Lecture Notes on a Minibinder for an Acinetobacter Phage Tail Assembly Protein

The target is a phage tail assembly protein from Acinetobacter, or possibly one domain of it. The binder is a minibinder of 63 residues, built from three helices. Both the structures and the verdicts on binding discussed here were computed from predicted models; none was measured in a laboratory.

Target sequence: MKLSILGTLPVALTVLVKGKAVTSREIEFSDIDSAELIKARSSGISGDYLQIHELCAKIKLVDSKGEKHAVPYDVLAFSTSANLKKLEELEYELLVKLQAESSENQSS

Starting design: SMTREEKMDAFLDREFADATIEDLEHLLADLKDLMDKGTAQDFQKHMYKRAQERLAELKAEAA

Predicted starting complex, target first:
Amino acid sequence: MKLSILGTLPVALTVLVKGKAVTSREIEFSDIDSAELIKARSSGISGDYLQIHELCAKIKLVDSKGEKHAVPYDVLAFSTSANLKKLEELEYELLVKLQAESSENQSS
Amino acid sequence: SMTREEKMDAFLDREFADATIEDLEHLLADLKDLMDKGTAQDFQKHMYKRAQERLAELKAEAA
């Protein structure tokens, strides 16, 4: 099971899941393995922002029932920069949590 | 190269391709709520416009 944290975006995102709208401010930000990260970096076309592809691989939008949904590149790319800044904060918080757990596991 | 609006429209065309009348009506209600509260972003307002157009297209096809 991958380490994750929950956060609340300043502005809601709207995604379509099989045509059905999901609007939420709630985000699960998860660690991903190296293969997942490389795949995210490889999925972009010329002119795409690599950071956004990487963030989309790490996040899920959490609906009112607690179900988790992918966030498409364009949904994040066309969102306010305030949301991007919040995601950067969550990424840092997750890295701190991962480092703390790694140090505990290797303290012997 | 595509403008920002053209990129948004291409994305929305793909997302709406399989949407039903019921799906679009739910989406429109969701977005209307955000707009009424003054919390909708430009992309959500654009999505509202495009969803209205797609809904009209589907209703015309059903007639």

In the starting model, all three binder helices contributed to the interface. On helix 1, Arg4 and Met8 packed against target Phe78, Phe11 lay against target Pro72, Asp74 and Val75, Arg14 formed a salt bridge with target Asp74, and Phe16 covered target Leu16. On helix 2, Asp23 met target Gly19, Leu27 packed on target Leu16 and Ala21, Leu31 touched target Thr14, and Asp30 and Leu34 both reached target Thr23, Asp30 through a hydrogen bond. The loop residue Gln41 touched target Val11 and Thr80. On helix 3, Phe43 packed on target Val75 and Phe78, while Gln44 hydrogen-bonded to target Thr14 and to the backbone of target Ala12. The site is therefore mixed: greasy patches, small residues and a few polar groups. This design was the first lead.

The first variant carried Phe11Tyr/His26Asp. Phe11, on helix 1, packed on target Pro72, Asp74 and Val75; His26, on helix 2, had no lasting contact with the target. The variant underperformed the current lead in silico, and the lead was kept. Neither new side chain settled into a reliable position in the model, so the contacts offer no explanation. Tyrosine does add a polar hydroxyl to a largely nonpolar contact, but the two effects cannot be separated.

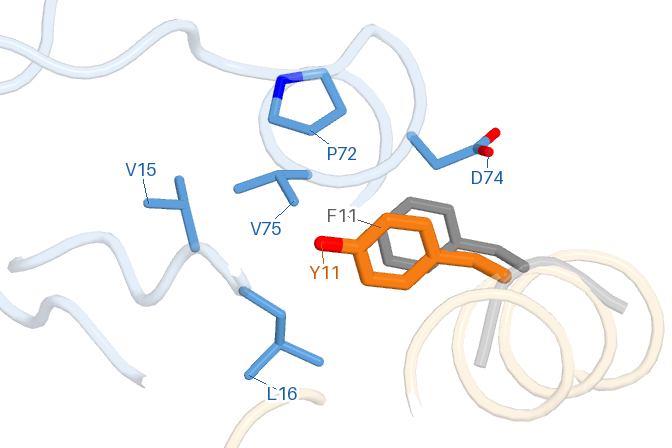
Close-up of Phe11Tyr, with the old side chain in gray, the new one in orange, and target residues Val15, Leu16, Pro72, Asp74 and Val75 in blue. In every panel, a dashed line is a polar contact in that particular model; the text goes by what most predictions agree on, which may be fewer bonds.

The next variant held one substitution, His26Arg, at the same helix 2 position, where histidine made no steady contact. Predicted affinity decreased, and the lead stayed as it was. The arginine's placement was uncertain. Target Lys20 is nearby, and like charges repel, but the variant with a negative aspartate here had also scored below the lead, so charge alone is not a sufficient account.

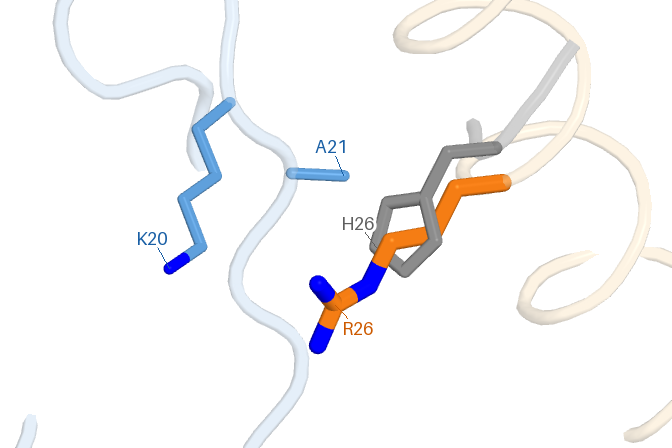
Close-up of His26Arg, with target residues Lys20 and Ala21.

His26Asn/Asp30Ala came next. His26 again brought no steady contact, whereas Asp30, further along helix 2, hydrogen-bonded to target Thr23. Predicted affinity fell a long way, and the lead was retained. Neither replacement had a dependable pose. Alanine's small side chain cannot form a hydrogen bond, but with two positions altered the cause remains open.

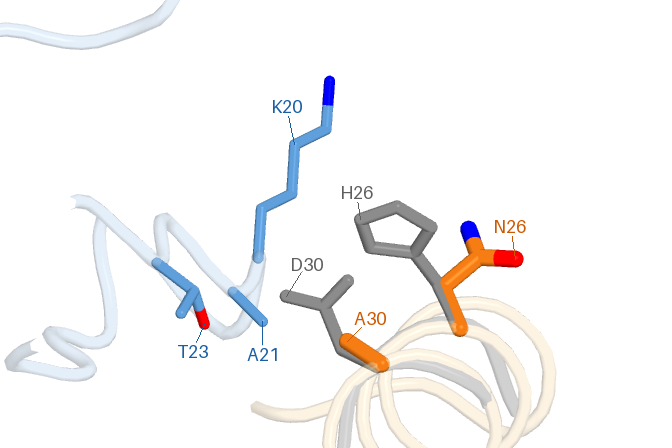
Close-up of Asp30Ala and His26Asn, with target residues Lys20, Ala21 and Thr23.

Phe11His/Gln44His placed histidine on two helices. Phe11 packed on target Pro72, Asp74 and Val75, and Gln44 hydrogen-bonded to target Thr14 and the backbone of target Ala12. The pair was expected to hurt binding badly, so the lead did not change. Both histidines were poorly defined in the model. One possible factor is that histidine is smaller and more polar than phenylalanine, a weaker match for the nonpolar part of that patch, though the pairing leaves this untested.

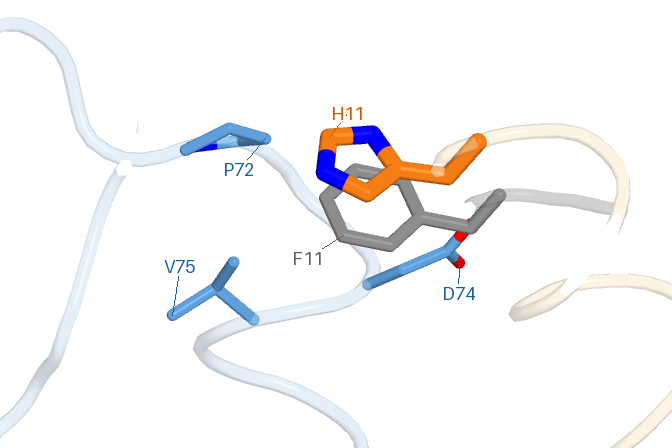
Close-up of Phe11His, with target residues Pro72, Asp74 and Val75.

In His26Glu/Asp30Ile, the first position had no steady contact and the second supplied the hydrogen bond to target Thr23. This variant underperformed the current lead by a wide margin in silico and was set aside. Again the new side chains had no trustworthy placement. Isoleucine cannot replace the hydrogen bond, but whether that loss, the glutamate or the combination was responsible cannot be read from the model.

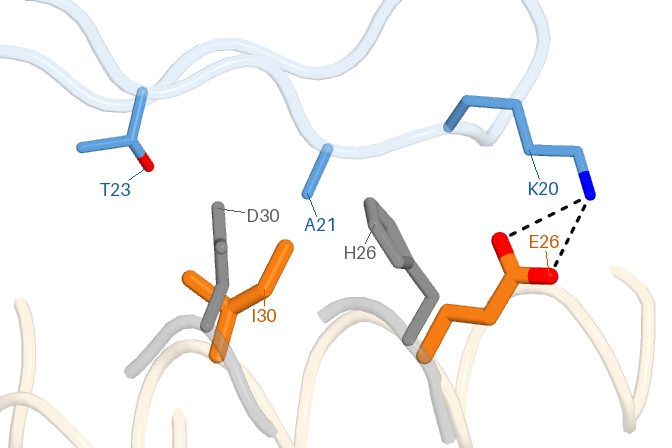
Close-up of Asp30Ile and His26Glu, with target residues Lys20, Ala21 and Thr23.

Gln41Asp was a single substitution in the loop before helix 3, where Gln41 packed on target Val11 and Thr80. Predicted affinity increased, and this variant became the current lead, carrying Asp41 forward. Asp41 still packed on target Val11 and now hydrogen-bonded to the backbone of target Thr80. That added polar contact, made by a shorter, charged side chain, probably accounts for the gain.

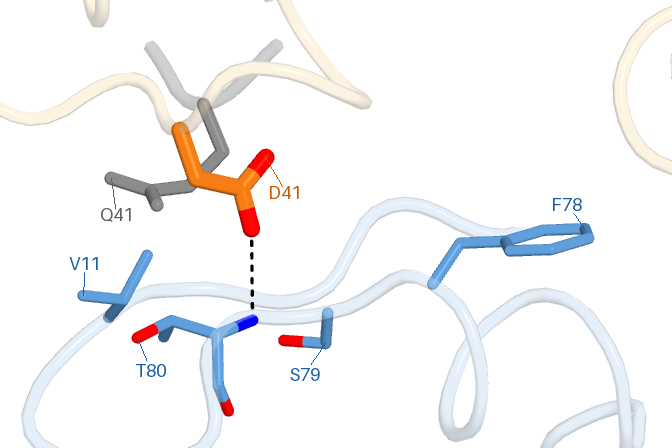
Close-up of Gln41Asp, with target residues Val11, Phe78, Ser79 and Thr80.

Phe16Leu/Asp30Glu was then built on the new lead. Phe16 packed on target Leu16, and Asp30 both packed on and hydrogen-bonded to target Thr23. Predicted affinity was essentially unchanged, and the lead was kept. Leu16 of the binder still packed on Leu16 of the target, and Glu30 kept the hydrogen bond. Elsewhere, Phe43 gained contact with target Val75, while Leu31 lost target Thr14 and Asp41 lost its backbone hydrogen bond. Each replacement resembled the original in polarity, which may be why the overall change was so small.

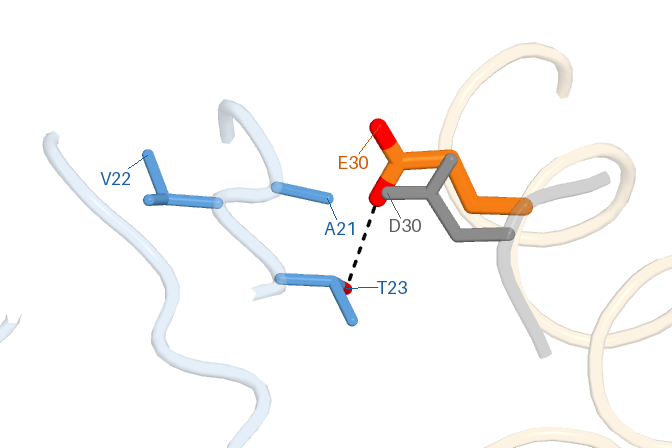
Close-up of Asp30Glu, with target residues Ala21, Val22 and Thr23.

Leu34Arg changed a helix 2 residue that packed on target Thr23. The substitution was expected to hurt severely, and the lead stood. Arg34 still touched target Thr23, but Leu27 lost its contact with target Leu16 and Leu31 its contact with target Thr14. A long, charged side chain is probably a poor substitute for a nonpolar leucine here, with the disturbance reaching its neighbors.

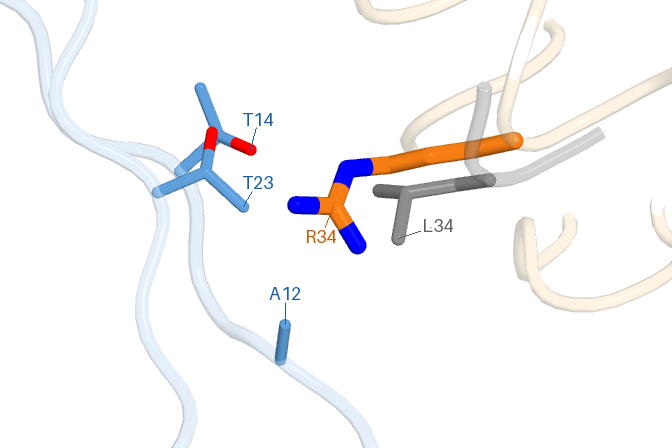
Close-up of Leu34Arg, with target residues Ala12, Thr14 and Thr23.

Arg14Leu/Leu27Phe altered two helices at once. Arg14 formed the salt bridge with target Asp74, and Leu27 packed on target Leu16 and Ala21. Predicted affinity dropped sharply, leaving the lead in place. The model placed neither new residue with confidence. Leucine has no charge with which to pair with target Asp74, a plausible part of the loss, but the bulkier phenylalanine may have contributed as well.

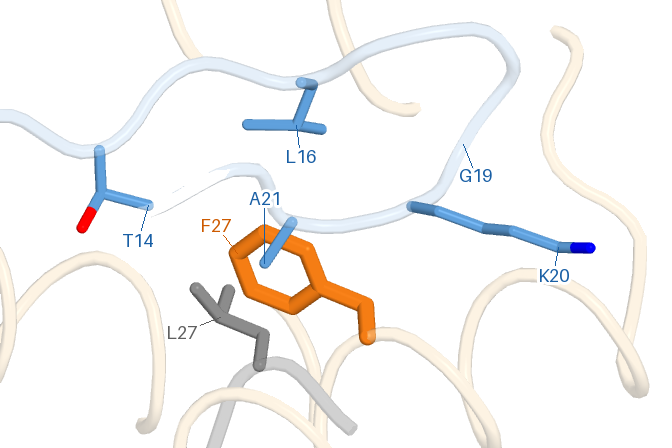
Close-up of Leu27Phe, with target residues Thr14, Leu16, Gly19, Lys20 and Ala21.

Met47His tested a helix 3 residue that, in the current lead, packed on target Thr14. The variant underperformed in silico, and methionine was retained. His47 only grazed target Thr14. Nearby, Glu15 gained contact with target Leu16, but Phe16 lost that same residue and Asp23 lost target Gly19. The more polar histidine seems to cover this spot less well than methionine.

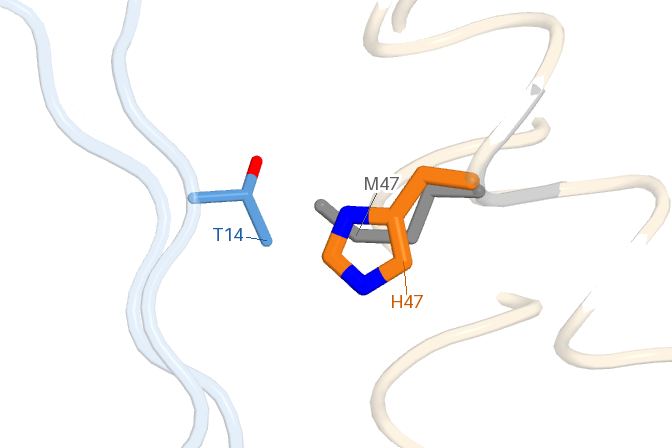
Close-up of Met47His, with target residue Thr14.

Asp23Asn/Asp30Ile returned to helix 2. Asp23 packed on target Gly19; Asp30 packed on and hydrogen-bonded to target Thr23. This pair outperformed the current lead in silico and replaced it, so Asn23 and Ile30 were carried forward with Asp41. Asn23 kept its contact with target Gly19, and Ile30 kept packing on target Thr23 without the hydrogen bond. Leu31 and Leu34 lost their contacts with target Thr14 and Thr23. Nonpolar packing by isoleucine may compensate for the missing hydrogen bond, but the credit cannot be divided between the two changes. The same isoleucine had accompanied a large predicted loss beside Glu26, so its value may depend on its surroundings.

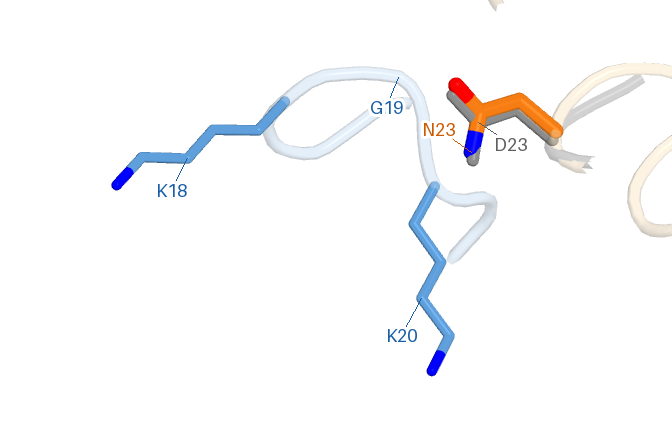
Close-up of Asp23Asn, with target residues Lys18, Gly19 and Lys20.

Phe16Ser/Leu27Arg affected two nonpolar positions: Phe16 packed on target Leu16, and Leu27 on target Leu16 and Ala21. Predicted affinity fell steeply, and the lead was unchanged. Ser16 lost its steady contact. Arg27 touched target Leu16, Gly19 and Ala21 and even hydrogen-bonded to the backbone of target Gly19. Glu15 and Phe43 also gained contacts, with target Leu16 and Val75, and Ile30 shifted from target Thr23 to Ala21, while His26 lost target Ala21 and Asp41 lost target Val11. Exchanging two greasy side chains for a small polar one and a charged one probably outweighed the new contacts.

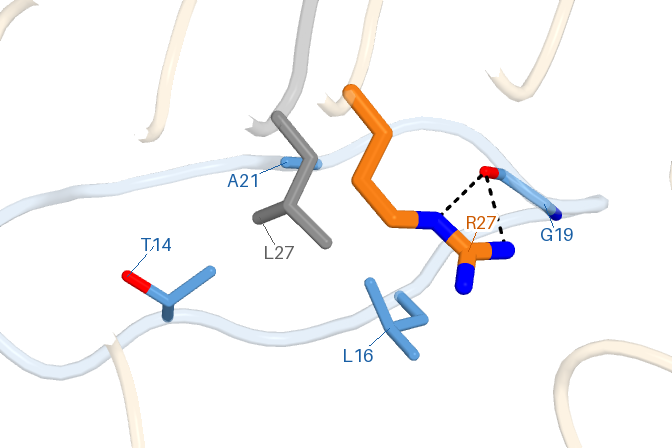
Close-up of Leu27Arg, with target residues Thr14, Leu16, Gly19 and Ala21.

His26Tyr/Met47Tyr introduced two tyrosines. In the current lead, His26 packed on target Lys20 and Ala21, and Met47 on target Thr14. The variant was expected to bind less well, and it was not adopted. Both tyrosines kept the contacts of the residues they replaced, so the contacts do not explain the decline.

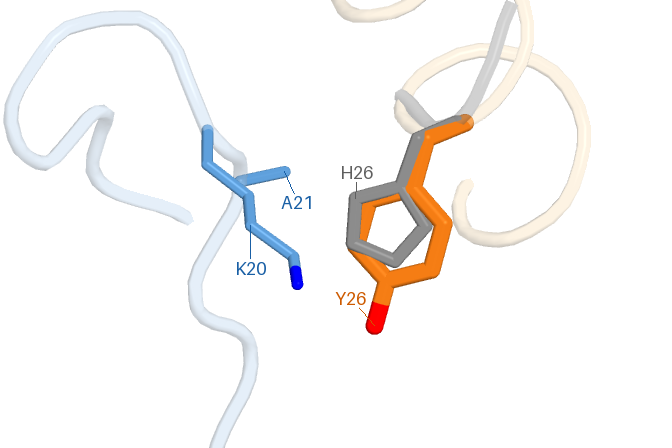
Close-up of His26Tyr, with target residues Lys20 and Ala21.

Arg4Ile/Asp41Ser paired the start of helix 1 with the loop. Arg4 packed on target Phe78; Asp41 packed on target Val11 and Thr80 and hydrogen-bonded to the backbone of target Thr80. Predicted affinity decreased, and the lead remained. Ile4 still packed on target Phe78, joined by Lys7, but Ser41 made only marginal contact with target Val11 and Thr80 and lost the hydrogen bond. The smaller, uncharged serine is a likely contributor, though not an isolated one.

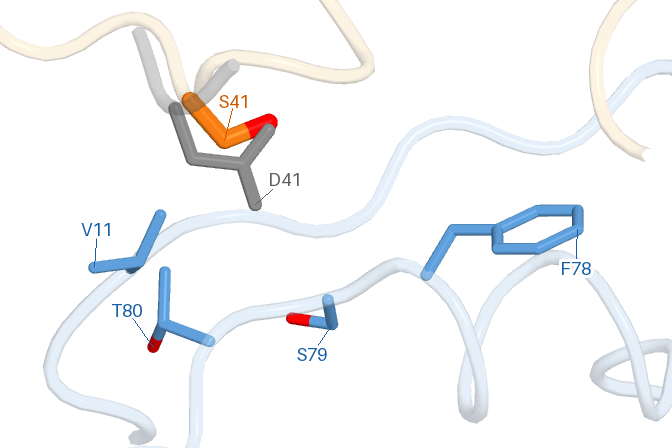
Close-up of Asp41Ser, with target residues Val11, Phe78, Ser79 and Thr80.

Arg4Gly/Met8Phe changed both helix 1 residues that packed on target Phe78. Predicted affinity fell heavily, and neither substitution was kept. Glycine has no side chain to cover target Phe78, while phenylalanine is a more rigid, aromatic replacement for methionine. Neither position was modelled reliably, so the source of the loss is unresolved.

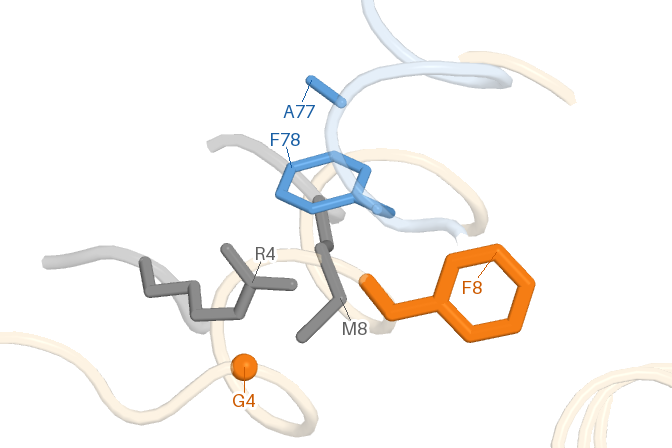
Close-up of Met8Phe and Arg4Gly, with target residues Ala77 and Phe78.

Asp41Gly isolated the loop position, where Asp41 packed on target Val11 and Thr80 and hydrogen-bonded to the backbone of target Thr80. The variant underperformed the current lead in silico, and aspartate stayed. Gly41 just brushed target Val11 and had no contact with target Thr80. With no side chain, it could not supply the hydrogen bond, which is the likely reason for the drop.

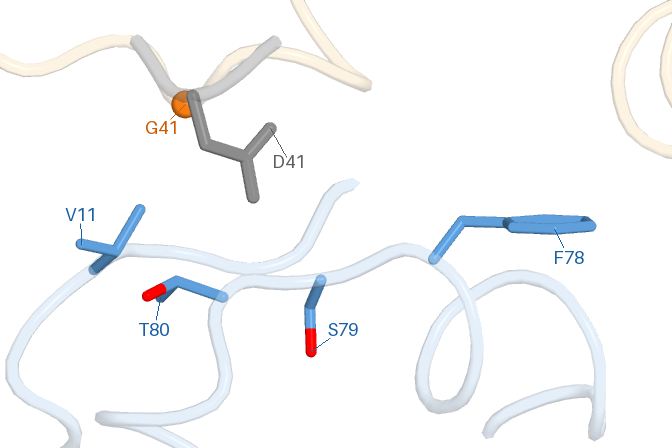
Close-up of Asp41Gly, with target residues Val11, Phe78, Ser79 and Thr80.

Phe11Trp changed the helix 1 aromatic residue on target Pro72, Asp74 and Val75. Predicted affinity fell, and phenylalanine was kept. Trp11 touched the same three target residues, while Glu15 gained target Leu16 and Phe43 gained target Val75. The contacts therefore give no reason for the loss; the extra bulk of tryptophan may simply suit the site less well.

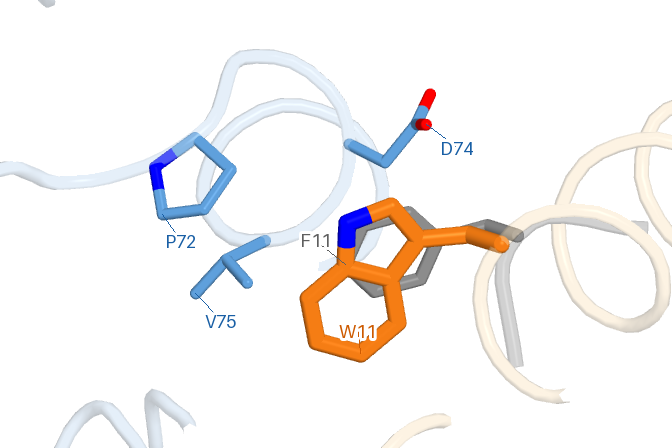
Close-up of Phe11Trp, with target residues Pro72, Asp74 and Val75.

Arg4Gln/Gln44His combined helix 1 and helix 3. Arg4 packed on target Phe78, and Gln44 hydrogen-bonded to target Thr14 and the backbone of target Ala12. Predicted affinity rose, and the variant became the current lead, adding Gln4 and His44 to Asp41, Asn23 and Ile30. Gln4 made only slight contact with target Phe78, while His44 preserved both hydrogen bonds. Histidine's polar ring evidently can serve at this position in the model, but the contacts do not show where the gain came from, and the two substitutions were not separated.

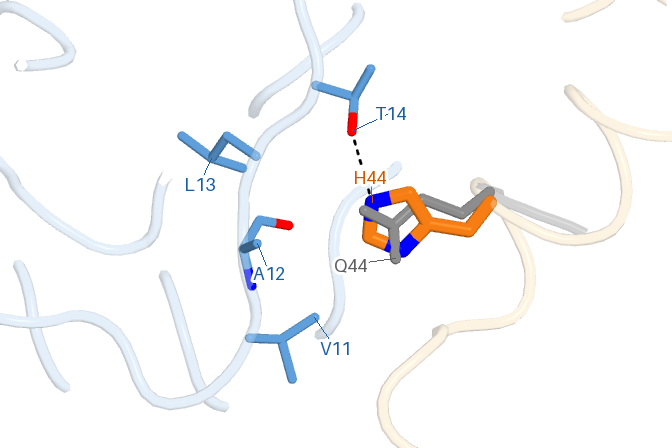
Close-up of Gln44His, with target residues Val11, Ala12, Leu13 and Thr14.

Glu15Trp/His26Val was made on that lead. Glu15, on helix 1, made slight contact with target Leu16, and His26 packed on target Lys20 and Ala21. The pair was expected to hurt, and the lead was unchanged. Trp15 packed on target Val15, Leu16 and Val75, but Val26 had no steady contact. The smaller valine may give up useful coverage that the large aromatic does not repay, though the two effects remain entangled.

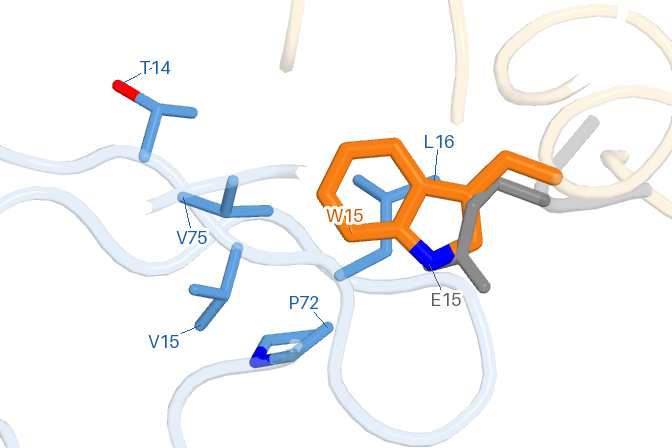
Close-up of Glu15Trp, with target residues Thr14, Val15, Leu16, Pro72 and Val75.

The best design overall was thus the one carrying Arg4Gln, Asp23Asn, Asp30Ile, Gln41Asp and Gln44His. Its predicted affinity was far above that of the starting design, and its modelled interface was confident.

Final design: SMTQEEKMDAFLDREFADATIENLEHLLAILKDLMDKGTADDFHKHMYKRAQERLAELKAEAA

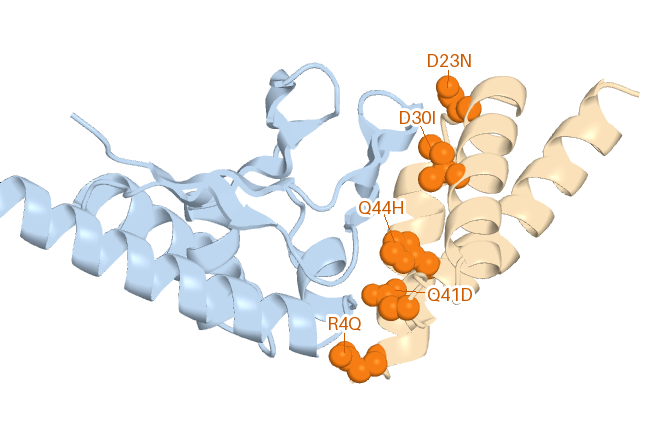
The whole final complex, with the target in pale blue, the binder in pale orange, and side chains that differ from the start shown as orange spheres.

What does this target want from a binder? The predictions favor a nonpolar core with a few well-placed polar contacts. On helix 1, keep Phe11 against target Pro72, Asp74 and Val75: tyrosine, histidine and tryptophan all came with losses, though only tryptophan was tested alone. Keep Met8 on target Phe78 and Arg14 opposite target Asp74, with the caution that both were changed only in pairs. Position 16 needs a nonpolar side chain over target Leu16; leucine appeared tolerable, while serine came with a large loss, each alongside another substitution.

On helix 2, leucine is favored at positions 27 and 34, and arginine should be avoided at both, with the clearer evidence at 34. Keep His26, since every variant that replaced it ranked lower, although only arginine was tested by itself. Asn23 and Ile30 worked as a pair, near target Gly19 and on target Thr23.

In the loop, Asp41 has the clearest support: it outperformed glutamine, and glycine in its place was worse. On helix 3, keep Met47 near target Thr14, and use a polar side chain at 44 that can hydrogen-bond to target Thr14 and the backbone of target Ala12. Position 4 seems less dependent on close contact with target Phe78. Above all, more contacts did not always mean a better prediction, so the character and fit of a side chain deserve as much attention as its reach.